# Editing a nanobody against a DUF4136 domain-containing protein

The target, a DUF4136 domain-containing protein (possibly a single domain of it): MKRTAYRILCLLVASGNISLITACSPSTRITGSWIAPEAKGKPISGKSVFIASLSRNIELRTTLEDALAEAAAARNIPAIKSTSHFNPEFYQTTPSREILVSEIRKTGAGSILTVALINKESETRYVPGSATYSPFTAYRWYGGFYSYFNYWRTAFYDPGYYVTDKTYFMETNVYDVQSDRLIWSAQSESVNPGTIENFARVYPKILIDRMIRDGLLPQQ

The starting nanobody: QVQLQESGGGLVQAGGSLRLSCATSTHLSSIDIMAWFRQAPGKEREFVAVLFLQINLTDYANSVKNRFTISRDNAKNTVYLQMNSLKPEDTAVYYCAARLEKKGRMYGERDVNWGQGTQVTVSS

Co-folded model of the target and the binder:
């Protein structure tokens, strides 16, 4: 009874306004990406990646980093997860630049991958803009990995679950460890993603496909 | 939506000091990030210093590290840039920038506000 009424309501709304119906179904997509000119044609391979989900929520951090590490391993990219490298006390502090850089360099990682929740919208009628993605703020405003890591890890706390009728905006960055420069960035939207597990199942595939298209990762 | 007014620029000899002020039209508690940028004649605007107000984190461009200090006075709703050991290369128009913190921590990149700028000239 409720399942039938729900399907009929969604179908009726879809017939009248397709834009309104997209908010009822989960979806995740990359809305824009950028690769640094010096990184084009120089795929990141043969060195490990340090993966940091910038969230104070342990469940989100662990679940997403596990999924990203599995996806990297499937492409023969060794991954070090921040949840496996840092002890619990580390997440309760704001490390100095020297400490953070030293800890990441100890892993031998050649690159850093970050995922941050940069915004969310509470209204289902809001359609995220098709505005051209520009990483200028991420590139110039934060400088490098250090400021970005500490800002997003502490400034935007959200529970490790998603609620119905919300759109979540993520930013994923790849930094070169040696130069501390941003070499790849993408923004994504997730409309009603459901659970952390659902998001973690879908997101790594979408990221990797875009990284290959952009030339950050080699084609198989 | 926030108004920013820079002051404290001027002419100074190399090796001297200046303190720039950026007064805001709102409480600093409602501001997420304050930063200083500068633009020399014929050059692009470049990053100088940033203060992440909610976590009290600062960072600097390499060219000014250990010479410049960003700080704040919450009672005066003002952010400062103390510039010591000034060099002719520091000559530029200095701009203050702010990003507001929205309630519920939802915000977009369009929340960046700029001041009008203040001229700093360092003579040799």
């Amino acid at each position: 009874m409720k399942r039938t009424a729900y399907r009929i309501l969604c179908l009726l709304v879809a017939s009248g306004n397709i834009s309104l119906i997209t908010a009822c179904s989960p979806s995740t997509r990359i809305t824009g990406s950028w690769i640094a000119p010096e990184a084009k044609g120089k795929p990141i391979s043969g060195k490990s990646v340090f993966i940091a989900s910038l969230s104070r929520n342990i469940e989100l951090r662990t679940t997403l980093e596990d999924a990203l590490a599995e996806a990297a391993a499937a492409r023969n990219i060794p991954a070090i997860k921040s949840t496996s490298h840092f002890n619990p006390e580390f997440y309760q502090t704001t490390p100095s630049r020297e400490i953070l850089v030293s800890e990441i360099r100890k892993t031998g990682a050649g690159s850093i991958l970050t995922v941050a929740l940069i915004n969310k919208e509470s209204e289902t009628r809001y359609v995220p803009g098709s505005a051209t993605y520009s990483p200028f703020t991420a590139y110039r405003w934060y400088g490098g990995f250090y400021s970005y890591f500490n800002y997003w890890r502490t400034a935007f706390y959200d529970p490790g679950y998603y609620v119905t009728d919300k759109t979540y905006f993520m930013e994923t960055n790849v930094y070169d460890v040696q130069s501390d420069r941003l070499i790849w960035s993408a923004q994504s939207e997730s409309v009603n993603p459901g659970t952390i597990e659902n998001f973690a199942r879908v997101y790594p595939k979408i990221l990797i496909d875009r990284m290959i298209r952009d030339g950050l990762l080699p084609q198989q | 939506q926030v108004q920013l007014q820079e002051s404290g620029g001027g002419l100074v000899q190399a090796g001297g000091s200046l303190r720039l002020s950026c007064a805001t039209s709102t409480h600093l508690s409602s501001i997420d990030i304050m930063a200083w940028f500068r633009q020399a004649p014929g050059k692009e605007r470049e990053f100088v210093a940033v203060l992440f107000l909610q976590i009290n984190l600062t960072d600097y461009a390499n060219s000014v590290k250990n010479r410049f200090t960003i700080s704040r006075d919450n009672a005066k709703n003002t952010v400062y840039l103390q510039m010591n050991s000034l060099k002719p290369e520091d000559t530029a128009v200095y701009y203050c920038a702010a990003r507001l913190e929205k309630k519920g921590r939802m915000y977009g990149e369009r929340d960046v506000n700029w001041g009008q700028g203040t001229q700093v000239t360092v003579s040799s």

The site on the target included a helical stretch rich in aromatic residues, among them Trp141, Tyr142, Tyr146 and Tyr151. Around it lay Arg97, loops carrying Arg125 and Tyr133, and strands carrying Ile118, Asn119, Phe169 and Gln187.

All structures and binding effects here were computed, not measured. Numbering is sequential along each chain and follows no antibody scheme. Each trial was made from the best design so far, called the reference, and compared with it.

## The CDR2 and CDR3 loops

Trial 1 made G104N in CDR3, and predicted affinity was essentially unchanged. The edit gave a flexible glycine position a polar side chain, but neither this variant nor the start could be placed reliably on the target, so no contacts explained the result. The start remained the reference.

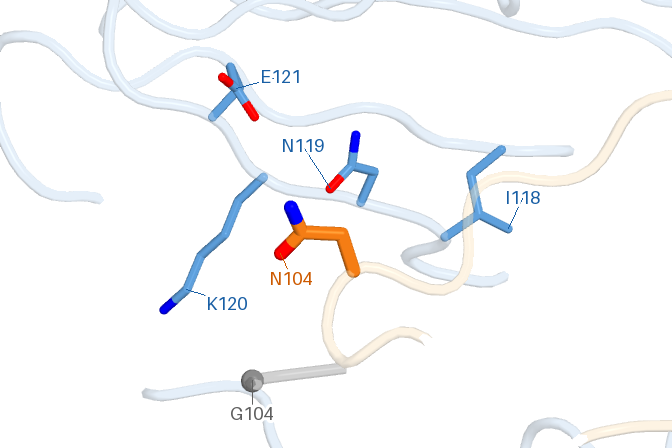
G104N near target Ile118, Asn119 and Glu121, with the old binder laid onto the new pose (old side chain gray, new one orange, target residues blue). Dashes in these pictures mark polar contacts in a single prediction; the text follows the consensus of the predictions, so the two can differ.

Trial 2 combined F52I in CDR2 with R105W and Y107H in CDR3, and the predicted effect was positive. The binder now had a defined pose, with its Ile52 against target Ser147 and Tyr151, while its Trp105 and His107 had no consistent partners. Isoleucine may have fitted beside the tyrosine better than the bulkier phenylalanine, although no edit could be credited alone. All three were carried forward.

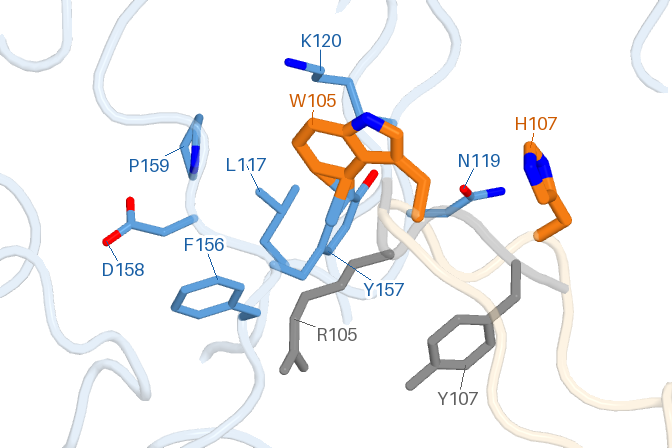
R105W and Y107H, with target residues including Asn119, Phe156 and Tyr157.

With E109Q in CDR3, trial 3 increased predicted affinity again. Binder Glu109 had rested on target Thr137, whereas Gln109 only grazed target Arg125. Binder Arg45 also ceased to sit near target Arg140, so relief of repulsion between these positive charges may have contributed. This design became the reference.

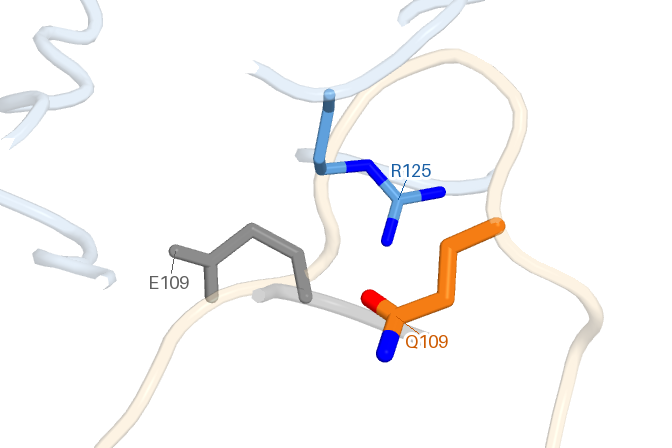
E109Q and target Arg125, with the old binder laid onto the new pose.

## CDR1 and CDR2 along the aromatic helices

Trial 4 introduced D32L in CDR1 and L57K and T58D in CDR2, with a strongly negative predicted effect. Binder Asp32 had hydrogen-bonded to target Tyr151, and binder Leu57 had lain against target Tyr146, Ser147 and Asn150; the neighbouring threonine had hardly been involved. The variant had no reliable pose. Leucine's side chain cannot hydrogen-bond, and lysine brings charge to a packed surface, so either could have been costly.

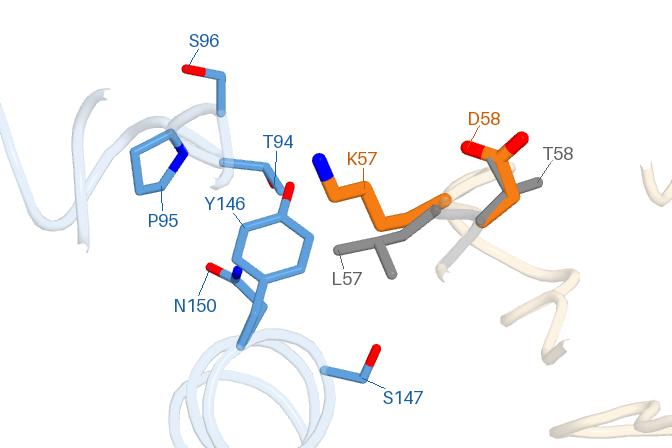
L57K and T58D laid onto the earlier pose, near target Tyr146, Ser147 and Asn150.

Predicted affinity decreased in trial 5, which made the single CDR2 edit D59N. Binder Asp59 had formed a salt bridge with target Arg97 and a hydrogen bond to target Ser147. Asparagine kept the hydrogen bond and leaned on target Tyr146, but lost the salt bridge. A contact that binder Trp105 had by then made with target Tyr133 also disappeared. Because aspartate and asparagine are so alike in shape, the missing charge was the likeliest cause.

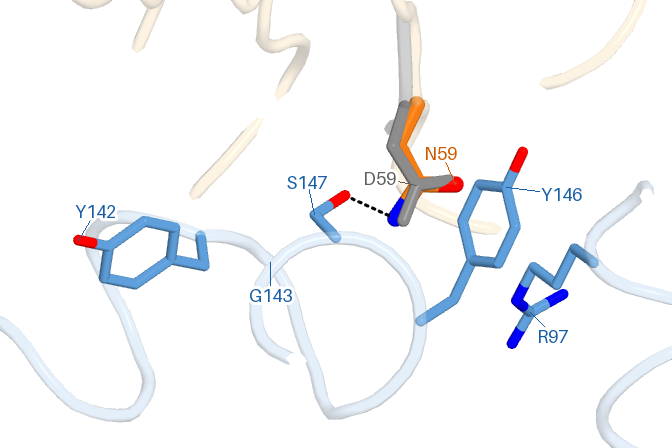
D59N among target Arg97, Tyr146 and Ser147.

Trial 6 joined I33T in CDR1 to L57I and D59Q, and predicted affinity decreased sharply. No dependable pose remained. Threonine offered less nonpolar surface where binder Ile33 had met target Tyr142 and Tyr151, isoleucine changed the branching at position 57, and glutamine removed the charge facing target Arg97. Their shares of the loss could not be separated.

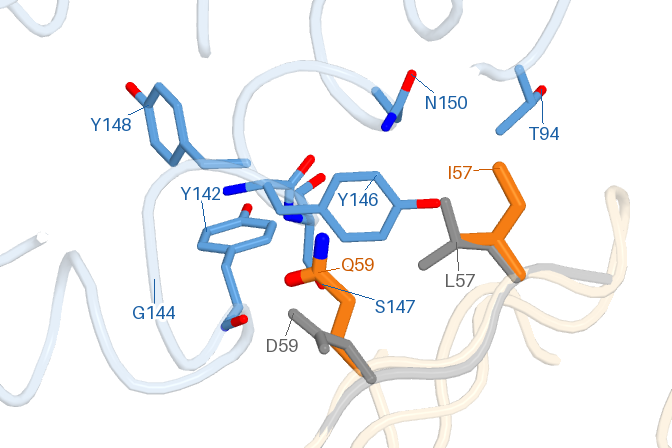
D59Q and L57I laid onto the earlier pose, near target Tyr146, Ser147 and Asn150.

## CDR3, the helices and the strands

In trial 7, R99L in CDR3 had a negative predicted effect. Binder Arg99 had done two jobs, lying against target Trp141 and hydrogen-bonding to target Tyr142. Leucine did only the first. The pose shifted, and binder Glu101 picked up target Tyr142, Tyr151 and Trp152, but binder Asp59, Lys103 and Gly104 lost their contacts with target Ser147, Asn119 and Ile118, respectively. Nonpolar packing apparently could not replace arginine's reach and polar tip.

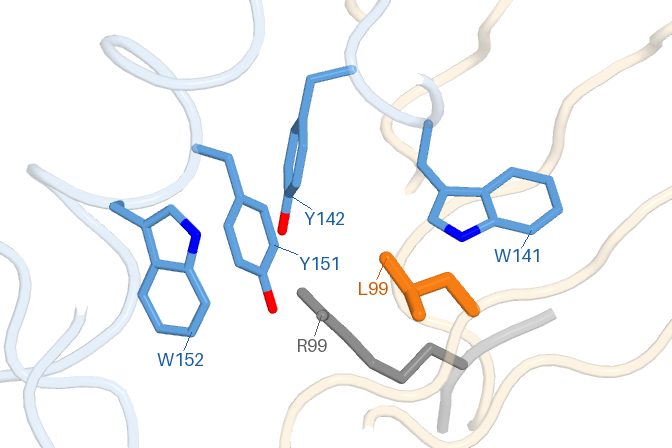
R99L beside target Trp141, Tyr142, Tyr151 and Trp152.

K103N, farther along CDR3, decreased predicted affinity in trial 8. The lysine had rested against target Asn119, and asparagine hydrogen-bonded to it instead. Meanwhile binder Trp105 lost its packing with target Tyr133 and Ala138 and its backbone hydrogen bond to target Gln187. The new bond may have come at the expense of the rest of the loop.

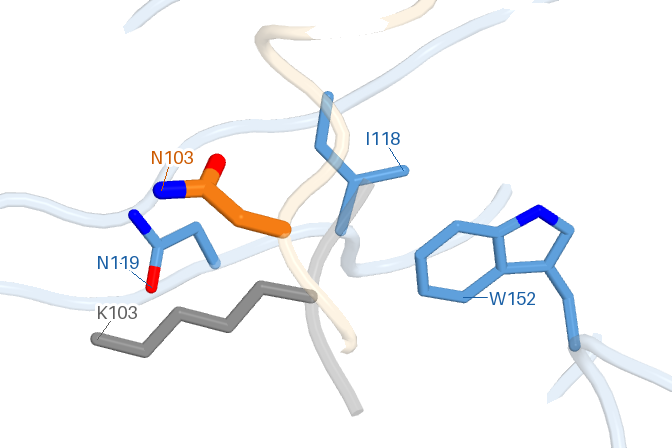
K103N with target Ile118, Asn119 and Trp152.

Trial 9 tested R99V, and the predicted effect was strongly negative. Like leucine, valine still touched target Trp141 but could not bond to Tyr142. In the shifted pose, binder Lys103 and Gly104 lost their strand contacts, and binder Trp105 traded target Tyr133 for Phe169. Being shorter and branched close to the backbone, valine was plausibly an even poorer substitute for arginine.

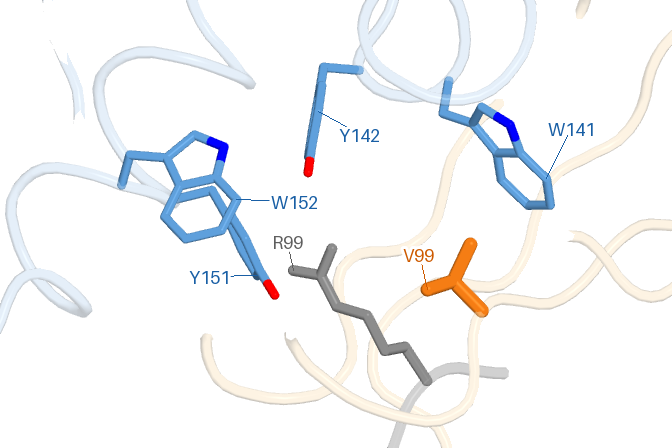
R99V beside target Trp141, Tyr142, Tyr151 and Trp152.

The CDR3 edit K102R left predicted affinity about level in trial 10. Lysine had only brushed target Tyr151, Ala155 and Phe156, while arginine hydrogen-bonded to the backbone and side chain of target Thr154. Those bonds may merely have replaced ones to water, and the edit was not kept.

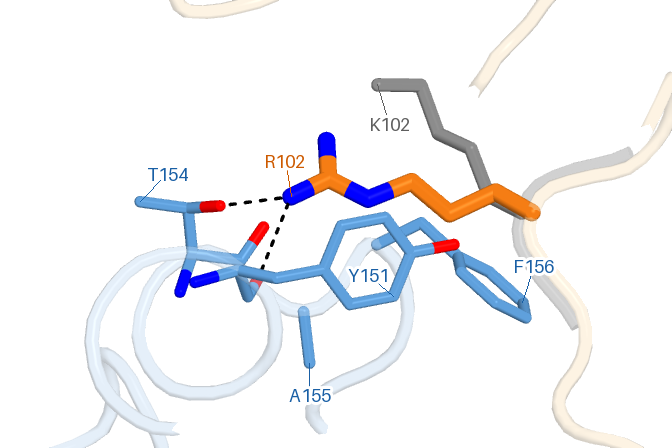
K102R near target Tyr151, Thr154, Ala155 and Phe156.

Trial 11 made A98F, G104N and G108Q, all in CDR3, with a roughly neutral predicted effect. Binder position 98 stayed at the fringe of target Trp141, and position 108 gave up a faint contact with target Arg125. Binder Asn104 lacked the glycine's backbone-to-backbone hydrogen bond with target Ile118. The pose moved, and binder Asp59, Lys103 and Trp105 lost their contacts with target Ser147, Asn119 and Tyr133, respectively. The contacts did not explain why these losses were tolerated. The reference stayed as it was.

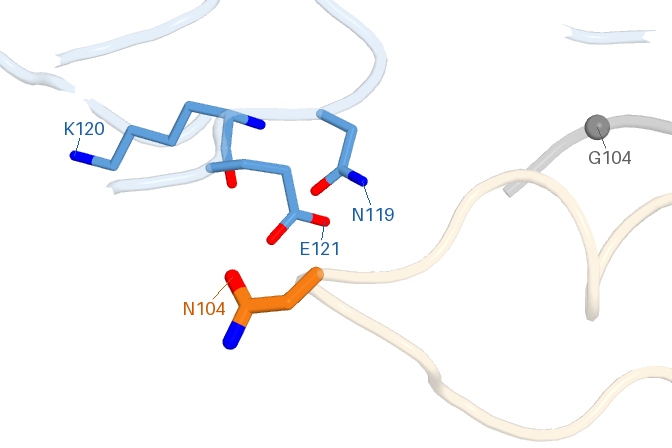
G104N near target Asn119, Lys120 and Glu121, with the old binder laid onto the new pose.

For K103Q, in trial 12, the predicted effect was negative. Glutamine found no lasting partner where lysine had met target Asn119. As the pose shifted, binder Phe47 reached target Trp141, but binder Gly104, Trp105 and Met106 lost their contacts with target Ile118, Tyr133 and Asn119, respectively. Together with trial 8, this suggested that lysine helped seat the loop better than an amide did.

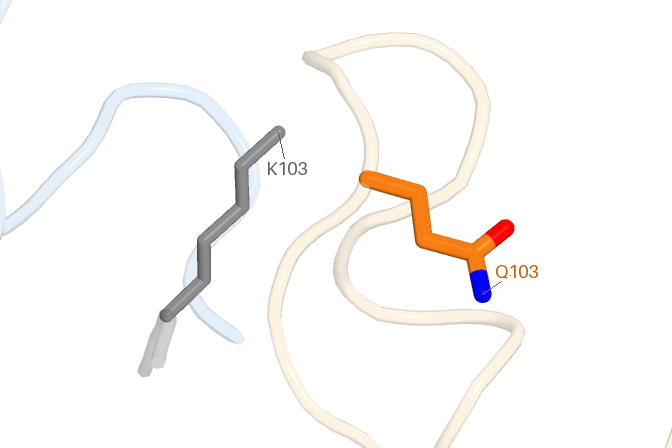
K103Q, with the old binder laid onto the new pose and no target residue near enough to draw.

Trial 13 combined E101H, K103R and the reversion Q109E, and predicted affinity decreased. Binder His101 and Arg103 had no stable contacts, whereas their predecessors had grazed target Tyr151 and rested on Asn119, respectively. Binder position 109 swapped a light touch on target Arg125 for one on Thr137. The pose moved, costing binder Gly104 and Trp105 contacts. Positive charge at 103 was not enough to hold the loop here, though undoing trial 3 could also have explained the decrease.

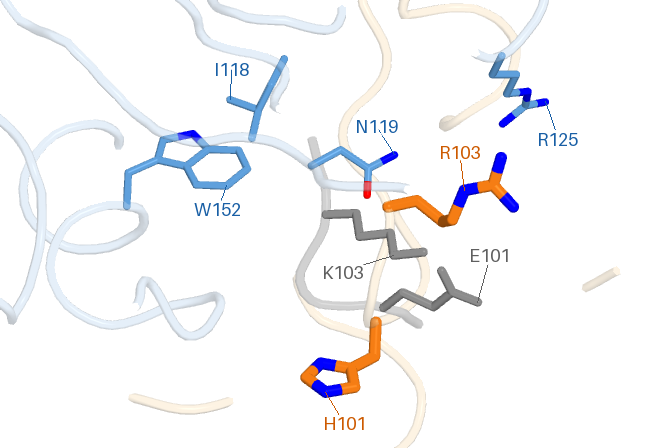
K103R and E101H with target Ile118, Asn119, Arg125 and Trp152.

## The helical face and its edges

Trial 14 made I55L and D59S in CDR2 and G104S in CDR3, and predicted affinity decreased greatly. In the reference, these positions had supplied packing with target Asn150, the salt bridge to target Arg97 and the backbone bond to target Ile118. The variant could not be placed with confidence. This fitted a need for binder Asp59 without isolating it.

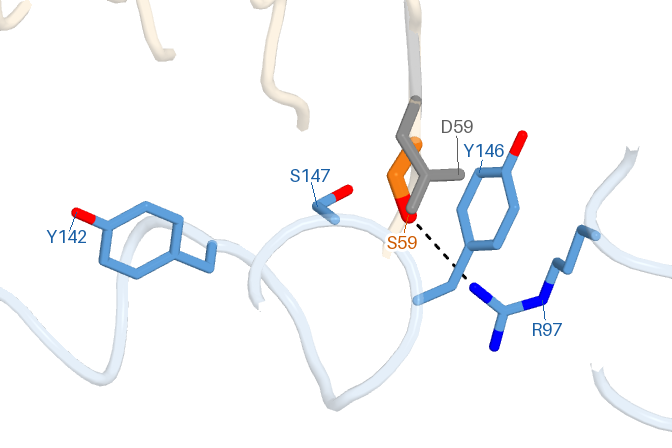
D59S with target Arg97, Tyr142, Tyr146 and Ser147.

Trial 15 made Q54R in CDR2, and predicted affinity increased. Binder Gln54 had lacked a regular partner. Arginine lay against target Thr154 and hydrogen-bonded to its side chain and to the backbones of target Tyr151 and Thr154. Its length and multiple hydrogen-bond donors probably suited the carbonyls available at the end of a helix. Binder Trp105 lost target Tyr133 here too, suggesting that this contact was dispensable. The variant became the reference.

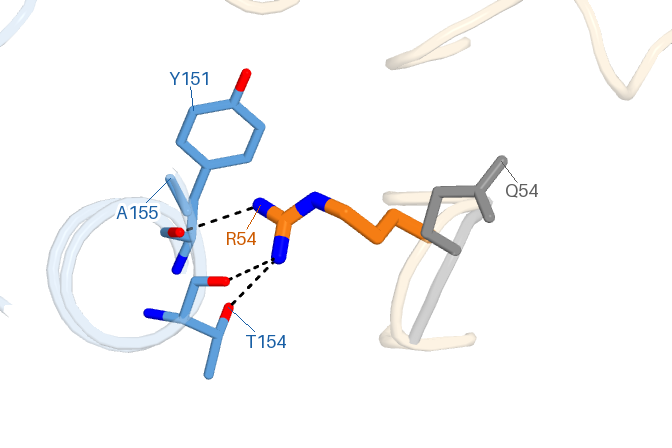
Q54R beside target Tyr151, Thr154 and Ala155.

Repeating R99L on this reference, trial 16 again gave a negative predicted effect. Leucine kept target Trp141 and lost the bond to Tyr142. Binder Glu101 gained the same partners as in trial 7, while binder Lys103 and Met106 came away from target Asn119 and Phe169, respectively. The preference for arginine thus held in both backgrounds.

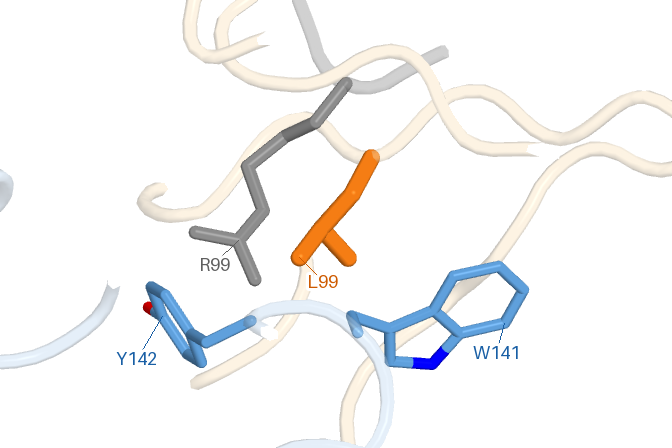
R99L with target Trp141 and Tyr142.

Trial 17 brought together A35V in CDR1 and R54H and L57N in CDR2, and predicted affinity decreased steeply. Binder Val35 touched target Trp141 as alanine had. Binder His54 rested on target Tyr151 without arginine's hydrogen bonds. Binder Asn57 hydrogen-bonded to target Tyr146, Ser147 and Asn150, but kept leucine's packing only with Tyr146. The pose shifted, bringing binder Trp105 to target Arg125 and taking binder Met106 off target Phe169. The new polar contacts apparently failed to offset the losses, though no single edit could be blamed.

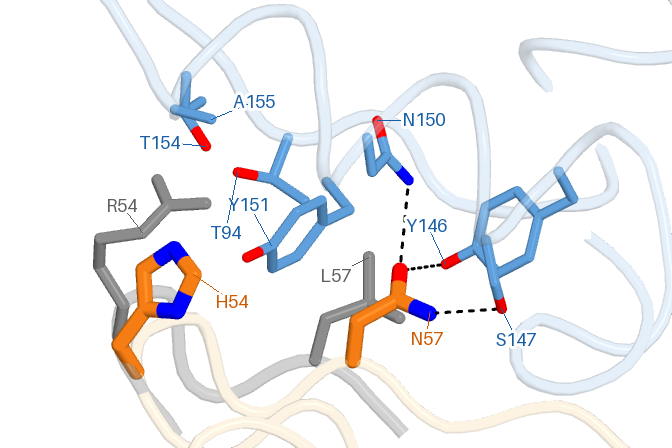
L57N and R54H near target Tyr146, Asn150, Tyr151 and Thr154.

## The whole interface

The best design came from trial 15 and carried F52I, Q54R, R105W, Y107H and E109Q. Its predicted affinity was far higher than that of the start, and its interface was modelled with moderate confidence.

Its sequence: QVQLQESGGGLVQAGGSLRLSCATSTHLSSIDIMAWFRQAPGKEREFVAVLILRINLTDYANSVKNRFTISRDNAKNTVYLQMNSLKPEDTAVYYCAARLEKKGWMHGQRDVNWGQGTQVTVSS

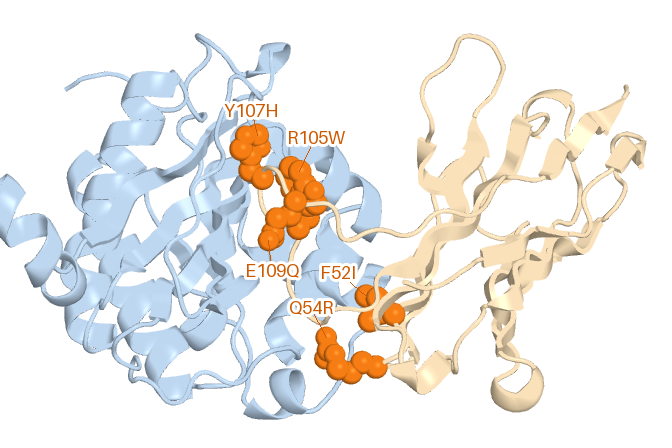
The final complex, with the target pale blue, the binder pale orange and side chains that differ from the start as orange spheres.

The predictions favored a binder that covered the target's aromatic helices with nonpolar side chains, notably its Ile33, Phe37, Phe47, Ile52, Ile55 and Leu57, with its Asp32 bonding to target Tyr151. None of these was tested alone. Nor were binder Trp105 and His107, whose rings finally met target Ala138 and Tyr133, respectively, and whose backbones bonded to target Gln187.

Single edits gave firmer guidance. On the binder, they favored a long hydrogen-bond donor at 54 (arginine, reaching target Thr154), a negative charge at 59 (aspartate, facing target Arg97), arginine at 99 for target Trp141 and Tyr142, lysine at 103 beside target Asn119 and Glu121, and neutral glutamine over glutamate at 109. The predictions argued against neutralizing position 59, putting a shorter nonpolar residue at 99 or an amide at 103, and assuming that an added hydrogen bond would repay lost packing.